# Edits to an antibody Fv against a DUF433 domain-containing protein

The target, a DUF433 domain-containing protein from Aurantimonadaceae: MAIEPKDVMSCDPGVVSGAVVFRGTRVSVDALFDNLADGMSLGDFFECFPTVQPWQVEEALMLAKREIIGAMKVSSDGKALASA

The starting Fv, with VH and VL each numbered sequentially: VH: DVQLQESGPSLVKPSQTLSLTCSVTGDSITSHAWSWIRKFPGNRLEYMGFVAGKSFTNYNPSLKSRISITRDTSKNQYYLDLNSVTTEDTATYYCANKAYGYWGQGTLVTVSA VL: DIVLTQSPATLSVTPGNSVSLSCRASQSVGTLLHWYQQKSHESPRLLIKYASERLSGIPSRFSGSGSGTDFTLSINSVETEDFGMYFCQQLFDDPRTFGGGTKLEIK

Here is the predicted structure of the unmutated complex.
């Protein structure tokens, strides 16, 4: 089932100055990735940001995975063609 | 076993900056969010803010122009700076973490001329 | 700001009796509400998280219930060590506000 960003997150000028937040919350999607990269566990993340639902994090991770892998494949294909 | 200990001055003059340190032992400060909460005379508790991750902060809007919460991971400490204090900032200041299950013992800060 | 109204402000009780402390939110906070005890000259102690989850080490005579706007902390058979201040806190919206407290005192 395809995951759409608008199902998981929203961007509204009146909410956190237009930051991309988890839908229905005031928690920026940046907060998830920045804290995980800093070493915070998911369990601790949910304690710090209790309005964020586990399914939203799961879907955000799946969206990020799709974008990262897709970007790598496009870059690899483009580089291979250019070097030919 | 996580322990938190506040340190800093007990007396600050009006218009100065109140600066406090919370020293954390038993866990790394990178593993959770770290909060400052204060209790006024008359038993009113006020959430001040927290720091999490490298640069994420959340501040009580009533303090946002005056408050800064920062951390130093190499010392395993986090800090409160509250600018332009008045006598209304007289309170017991607590550091707290892990969804407020851990608290320091608190430090009374009096703001007086 | 979400206002939490705790009632009564003071509750006098004879040890052995049971009591209920009320916390009412100005808008729904779901179950994102914690209860704390604070005795004189001590730090707050978290008793109940998420409206009803008693922390490890908290006596079973403490229980929490409610959701939305109405929350209750119940203490069955109050013991002398239970006297002190009780606060609720919502974690639903910024700023994470506290109630004004209920003082539990000996009758």
């Amino acid at each position: 089932m395809a995951i759409e960003p608008k199902d998981v997150m929203s961007c509204d000028p009146g909410v956190v100055s237009g930051a991309v937040v988890f839908r229905g919350t005031r928690v920026s999607v940046d907060a998830l990735f920045d804290n995980l990269a800093d070493g915070m566990s998911l369990g601790d993340f949910f304690e710090c940001f209790p309005t964020v639902q586990p399914w939203q994090v799961e879907e955000a991770l799946m969206l990020a995975k799709r974008e990262i892998i897709g970007a790598m494949k496009v870059s690899s294909d483009g580089k291979a063609l250019a070097s030919a | 076993d996580v322990q938190l200990q506040e340190s800093g001055p007990s007396l600050v003059k009006p218009s100065q900056t109140l600066s406090l340190t919370c020293s954390v032992t038993g866990d790394s400060i990178t593993s959770h969010a770290w909060s400052w909460i204060r209790k006024f005379p008359g038993n009113r508790l006020e959430y001040m803010g927290f720091v999490a991750g490298k640069s994420f902060t959340n501040y009580n809007p009533s303090l946002k122009s005056r408050i800064s919460i920062t951390r130093d991971t190499s010392k395993n400490q986090y800090y409160l700076d509250l600018n332009s204090v008045t006598t209304e900032d007289t309170a017991t200041y607590y550091c707290a973490n892990k969804a407020y299950g851990y608290w320091g013992q608190g430090t009374l800060v009096t703001v007086s001329a | 700001d979400i206002v939490l109204t705790q009632s009564p402000a003071t509750l006098s009780v004879t040890p052995g009796n049971s009591v209920s402390l009320s916390c009412r939110a100005s808008q729904s906070v779901g179950t994102l509400l914690h209860w704390y005890q604070q005795k004189s000259h001590e730090s707050p102690r978290l008793l109940i998280k998420y409206a009803s989850e008693r922390l490890s080490g908290i006596p079973s005579r403490f229980s929490g219930s409610g959701s939305g706007t109405d929350f209750t902390l119940s203490i069955n058979s109050v013991e002398t060590e239970d006297f002190g201040m009780y606060f609720c806190q919502q974690l639903f919206d910024d700023p994470r506000t506290f109630g004004g407290g209920t003082k539990l005192e000996i009758k």

All structures and effects on binding are a prediction model's best guesses, not measured results.

1. The first mutant carries VH S31G, and the predicted outcome is a gain of affinity. In CDR-H1, serine only grazes target M40 and D44, whereas glycine hydrogen-bonds to target D38 through its backbone, including a backbone-to-backbone bond. Losing the side chain presumably lets the loop approach closely enough to form these bonds. The mutant becomes the parent sequence, the running best on which further edits are made.

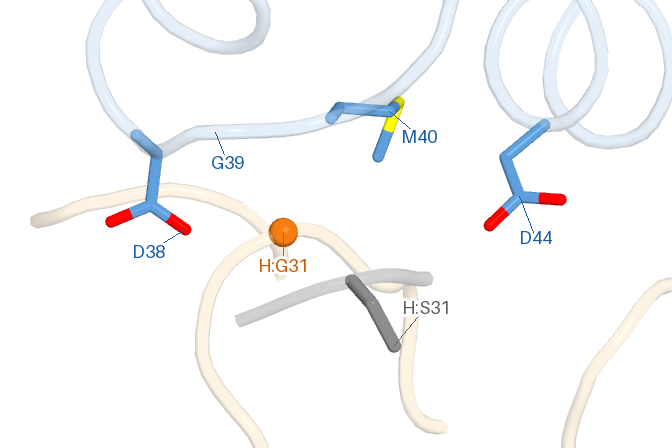
VH S31G beside target D38, G39, M40 and D44, with the old side chain gray, the new one orange and target residues blue. Each close-up shows one of several predicted models, with close polar atoms joined by dashes; the discussion ignores those that don't recur across predictions.

2. The VH G31I+F50V+A52G mutant is predicted to associate far less readily than the parent sequence. No reliable complex emerges. The edits replace the glycine bonded to target D38, shrink a CDR-H2 side chain resting on target F49 and trim another near target N35 and M40, so the cause cannot be isolated.

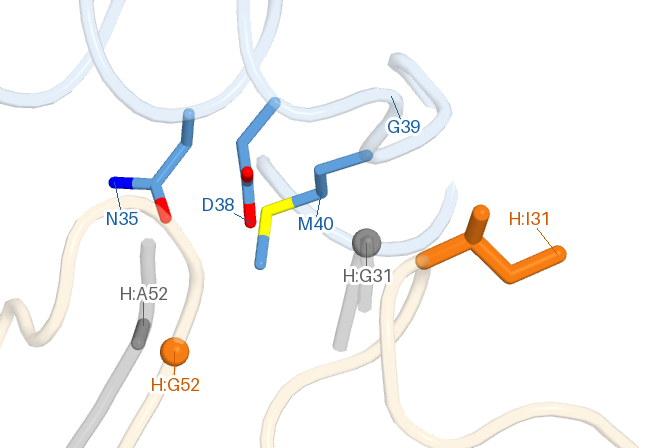
VH G31I and A52G with target N35, D38, G39 and M40.

3. Predicted binding with VL L91I holds about level. In CDR-L3, leucine brushes target P50 and T51, while isoleucine packs against P50. The firmer nonpolar contact brings no evident benefit, and leucine stays.

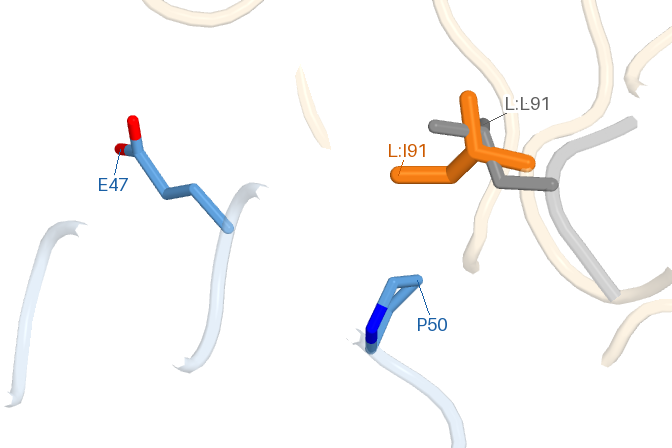
VL L91I with target E47 and P50.

4. With VH G31T in place, the modelled binder appears to fall far short of the parent sequence. It has no dependable pose. Threonine's branched side chain probably obstructs the close backbone approach that glycine makes to target D38.

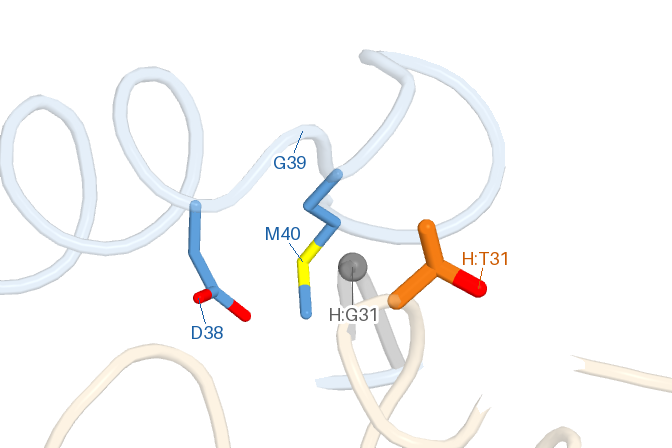
VH G31T superimposed on the parent sequence's pose, with target D38, G39 and M40.

5. Should VH F50Y+VL L32M+VL R96L be adopted, the target is expected to be held much more weakly. In the parent sequence, VH F50 lies against target F49, VL L32 lies against target P50, and VL R96 hydrogen-bonds to the backbone of target C48. All three contacts are disturbed together, and the model cannot place the mutant with confidence.

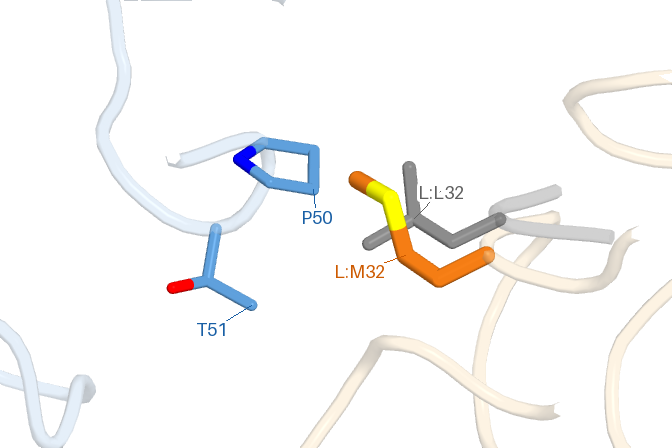
VL L32M with target P50 and T51.

6. For VL F92Y, the prediction is essentially no change in affinity. Either ring makes only glancing contact with target T51, and the added hydroxyl gains no hydrogen bond to the target. The edit is not kept.

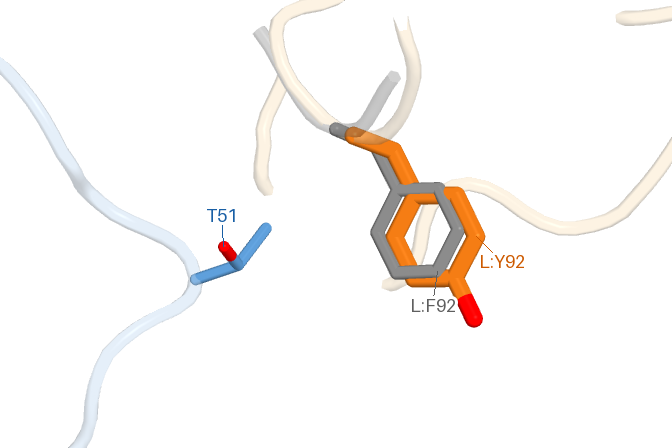
VL F92Y with target T51.

7. The VH T30I mutant is predicted to associate about as readily as the parent sequence. Isoleucine packs against target D38, which threonine scarcely reaches. A hydrocarbon side chain offers a carboxylate little, which may be why the closer contact goes unrewarded. Threonine remains.

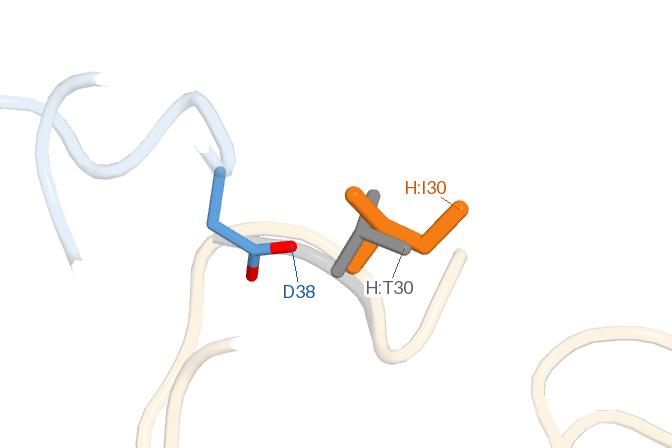
VH T30I with target D38.

8. Predicted binding with VH A99P improves. At this CDR-H3 position alanine only skims target E47, whereas the proline ring fits against both E47 and C48. Proline also restricts the backbone and may steady the loop. The edit joins the parent sequence.

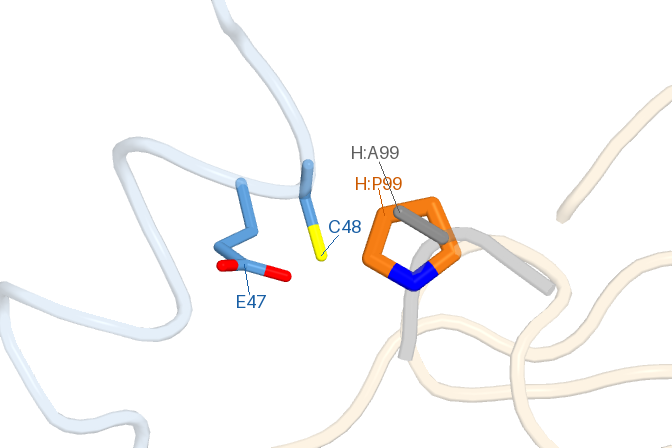
VH A99P with target E47 and C48.

9. With VH A33G+F56I in place, the binder appears in the model to outbind the parent sequence. Glycine gives up alanine's packing on target C48, leaving light contact with it and M40. In CDR-H2, isoleucine keeps phenylalanine's contacts with target A31 and F49 and adds D30 and D34, while VH S55 gains a hydrogen bond to target D34. The smaller residues may seat the loops better, though neither can be credited alone. Both are carried forward.

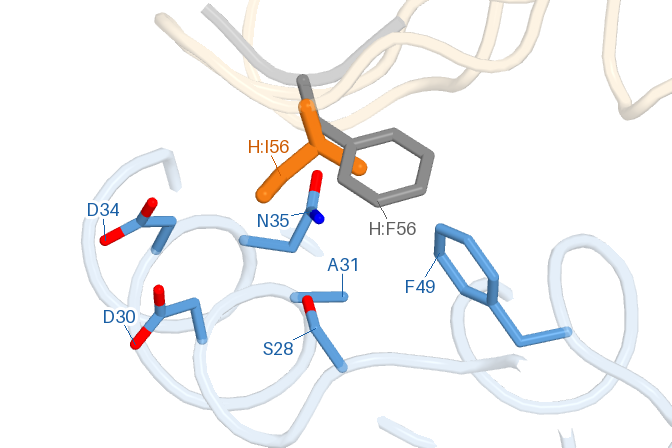
VH F56I with target S28, D30, A31, D34, N35 and F49.

10. Should VH G31S+K98N be adopted, the target is expected to be held more weakly. Asparagine reaches target C48, where lysine has no steady contact, and VH T30 now packs against target D38. Serine, however, forfeits the backbone hydrogen bonds to D38. That loss is the likelier cause, given the first mutant, and both edits are dropped.

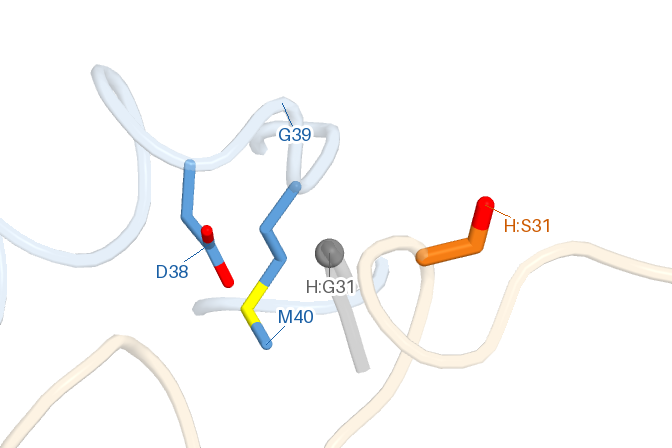
VH G31S with target D38, G39 and M40.

11. VH H32K leaves predicted affinity about unchanged. Histidine hydrogen-bonds to target D44, while lysine merely brushes D44 and M40 and forms no salt bridge. The hydrogen bond seems dispensable, or else is offset by a positive charge near this acidic surface. The parent sequence stands.

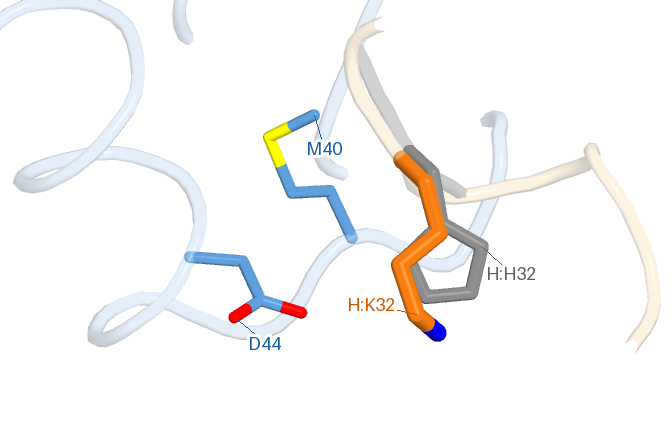
VH H32K with target M40 and D44.

12. The VH T30R+G31S+P99W mutant is predicted to associate far less readily than the parent sequence, and it yields no trustworthy pose. It removes the glycine bonded to target D38, puts a long arginine beside that position and exchanges the compact proline on target E47 for a bulky indole. Their separate effects are unknown.

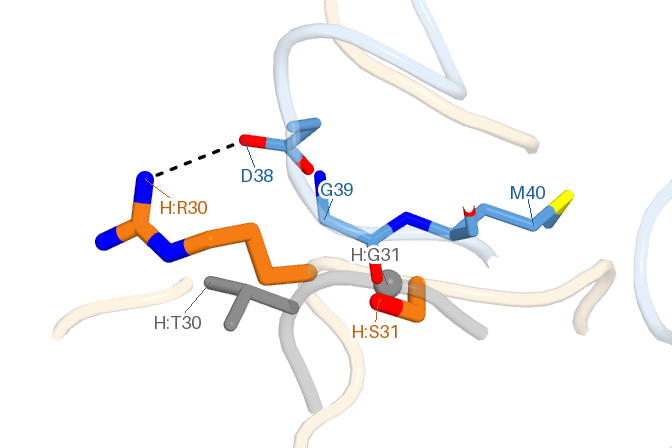
VH G31S and T30R with target D38, G39 and M40.

13. Predicted binding with VH K98P+VL Y50V+VL R96W improves. Tryptophan trades arginine's hydrogen bond to the target C48 backbone for packing on target P50, and aromatic rings commonly pair well with proline. Neither the new proline nor the valine touches the target steadily, so tyrosine's faint contacts with target F46, E47 and P50 vanish. Elsewhere, VH Y100 packs against and hydrogen-bonds to target D44, and VH K54 settles against target D34 as VH S55 loses its bond there. The benefit belongs to the set, and all three edits are retained.

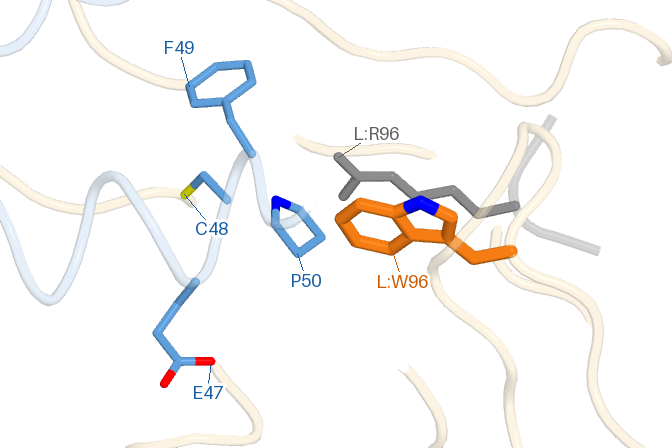
VL R96W with target E47, C48, F49 and P50.

14. With VH T30K+H32K+Y100H in place, the modelled binder appears to outperform the parent sequence. VH K30 packs against target D38, VH K32 gives up histidine's hydrogen bond to target D44, and VH H100 preserves tyrosine's bond and packing there. VH K54 leaves target D34. These contacts hardly explain the gain, although added positive charge may complement the acidic target. The mutant becomes the parent sequence.

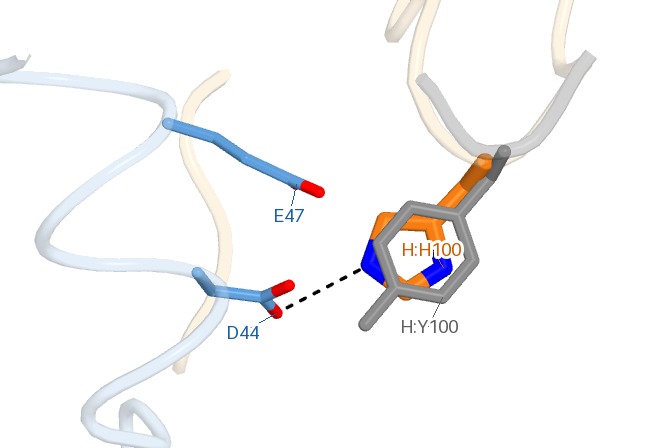
VH Y100H with target D44 and E47.

15. Should VH G31K+I56Y be adopted, the target is expected to be held much more weakly. Lysine rests on target G39 without the backbone bonds to D38, and tyrosine keeps target A31 but loses F49. A new salt bridge from VH K32 to target D44 and a hydrogen bond from VH H100 to target E47 evidently fail to compensate. Neither edit is kept.

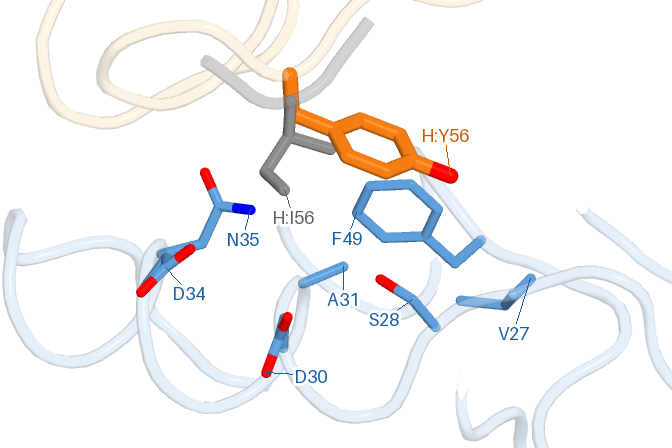
VH I56Y with target V27, S28, D30, A31, D34, N35 and F49.

16. For VH G33P, the predicted outcome is a large loss of affinity. Proline packs against target M40, D44 and C48, more extensively than glycine, and VL W96 gains contact with target C48, but VH I56 parts from target F49. The rigid ring may distort CDR-H1 or shift the whole Fv. Glycine stays.

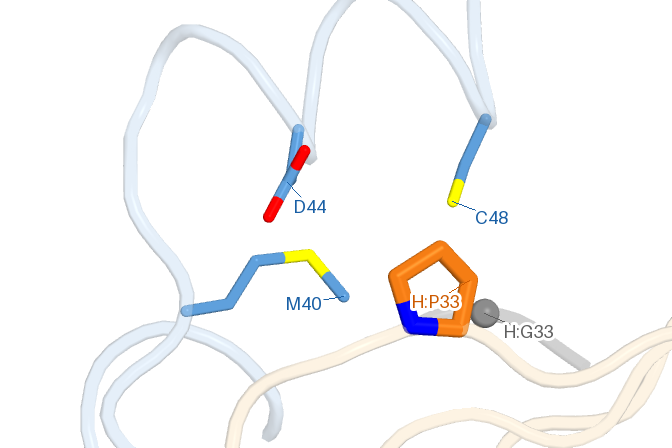
VH G33P with target M40, D44 and C48.

17. The VH G31S mutant is predicted to associate less readily than the parent sequence. Serine grazes target D38, G39, M40, S41 and D44 but loses the backbone bonds to D38. Made alone, this reversal shows that glycine still matters in the altered interface, and it is retained.

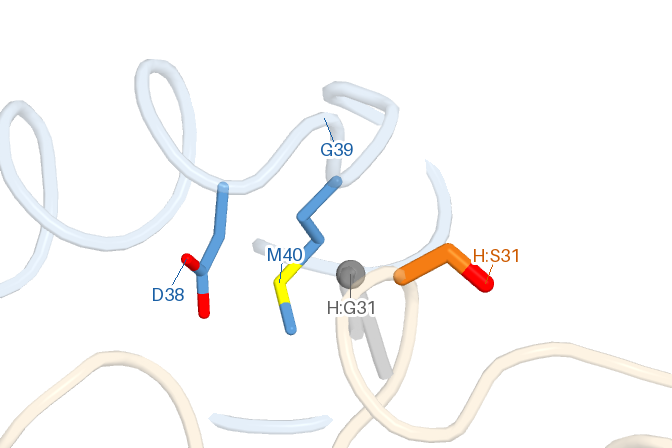
VH G31S with target D38, G39 and M40.

18. Predicted binding with VH F50Y worsens. Tyrosine retains phenylalanine's packing on target C48 and F49 and adds a hydrogen bond to the C48 backbone. The contacts alone do not explain the decline; burying a hydroxyl may cost more than the bond repays. Phenylalanine stays.

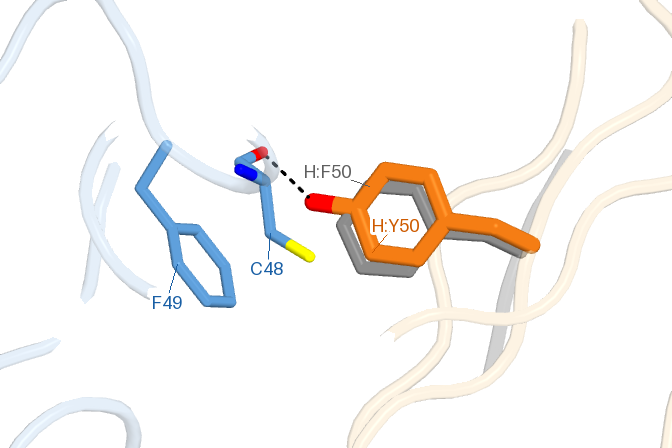
VH F50Y with target C48 and F49.

The best design overall is mutant 14, which has a confidently modelled interface and is predicted to bind far better than the start. It carries VH T30K+S31G+H32K+A33G+F56I+K98P+A99P+Y100H and VL Y50V+R96W.

Its sequence: VH: DVQLQESGPSLVKPSQTLSLTCSVTGDSIKGKGWSWIRKFPGNRLEYMGFVAGKSITNYNPSLKSRISITRDTSKNQYYLDLNSVTTEDTATYYCANPPHGYWGQGTLVTVSA VL: DIVLTQSPATLSVTPGNSVSLSCRASQSVGTLLHWYQQKSHESPRLLIKVASERLSGIPSRFSGSGSGTDFTLSINSVETEDFGMYFCQQLFDDPWTFGGGTKLEIK

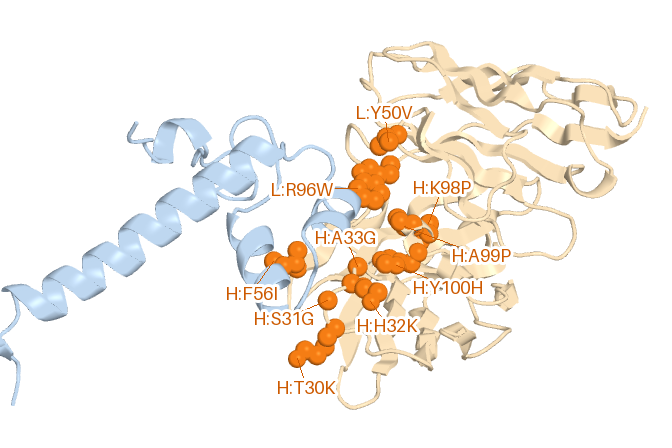
The whole final complex, with the target pale blue, the binder pale orange and side chains that differ from the start as orange spheres.

The predictions favor a binder that brings its backbone close to target D38, above all through glycine at VH 31. VH K30 packs against the same aspartate, framework VH R71 forms a salt bridge with it, and the backbone of VH G53 hydrogen-bonds to target N35. Along the next acidic stretch, the favored design offers target D44 a hydrogen-bonding ring at VH H100, and target E47 a compact proline at VH 99 and a salt bridge from framework VL K49.

The nonpolar patch of target C48, F49 and P50 is best served in these models by hydrophobic side chains: VH F50 on C48 and F49, VH I56 on F49 and A31, and VL L32, L91 and W96 around P50. The predictions disfavor every side chain tried at VH 31, proline at VH 33 and tyrosine at VH 50. They also caution against added contacts that come at the expense of the backbone bonds to target D38 or the packing on target F49.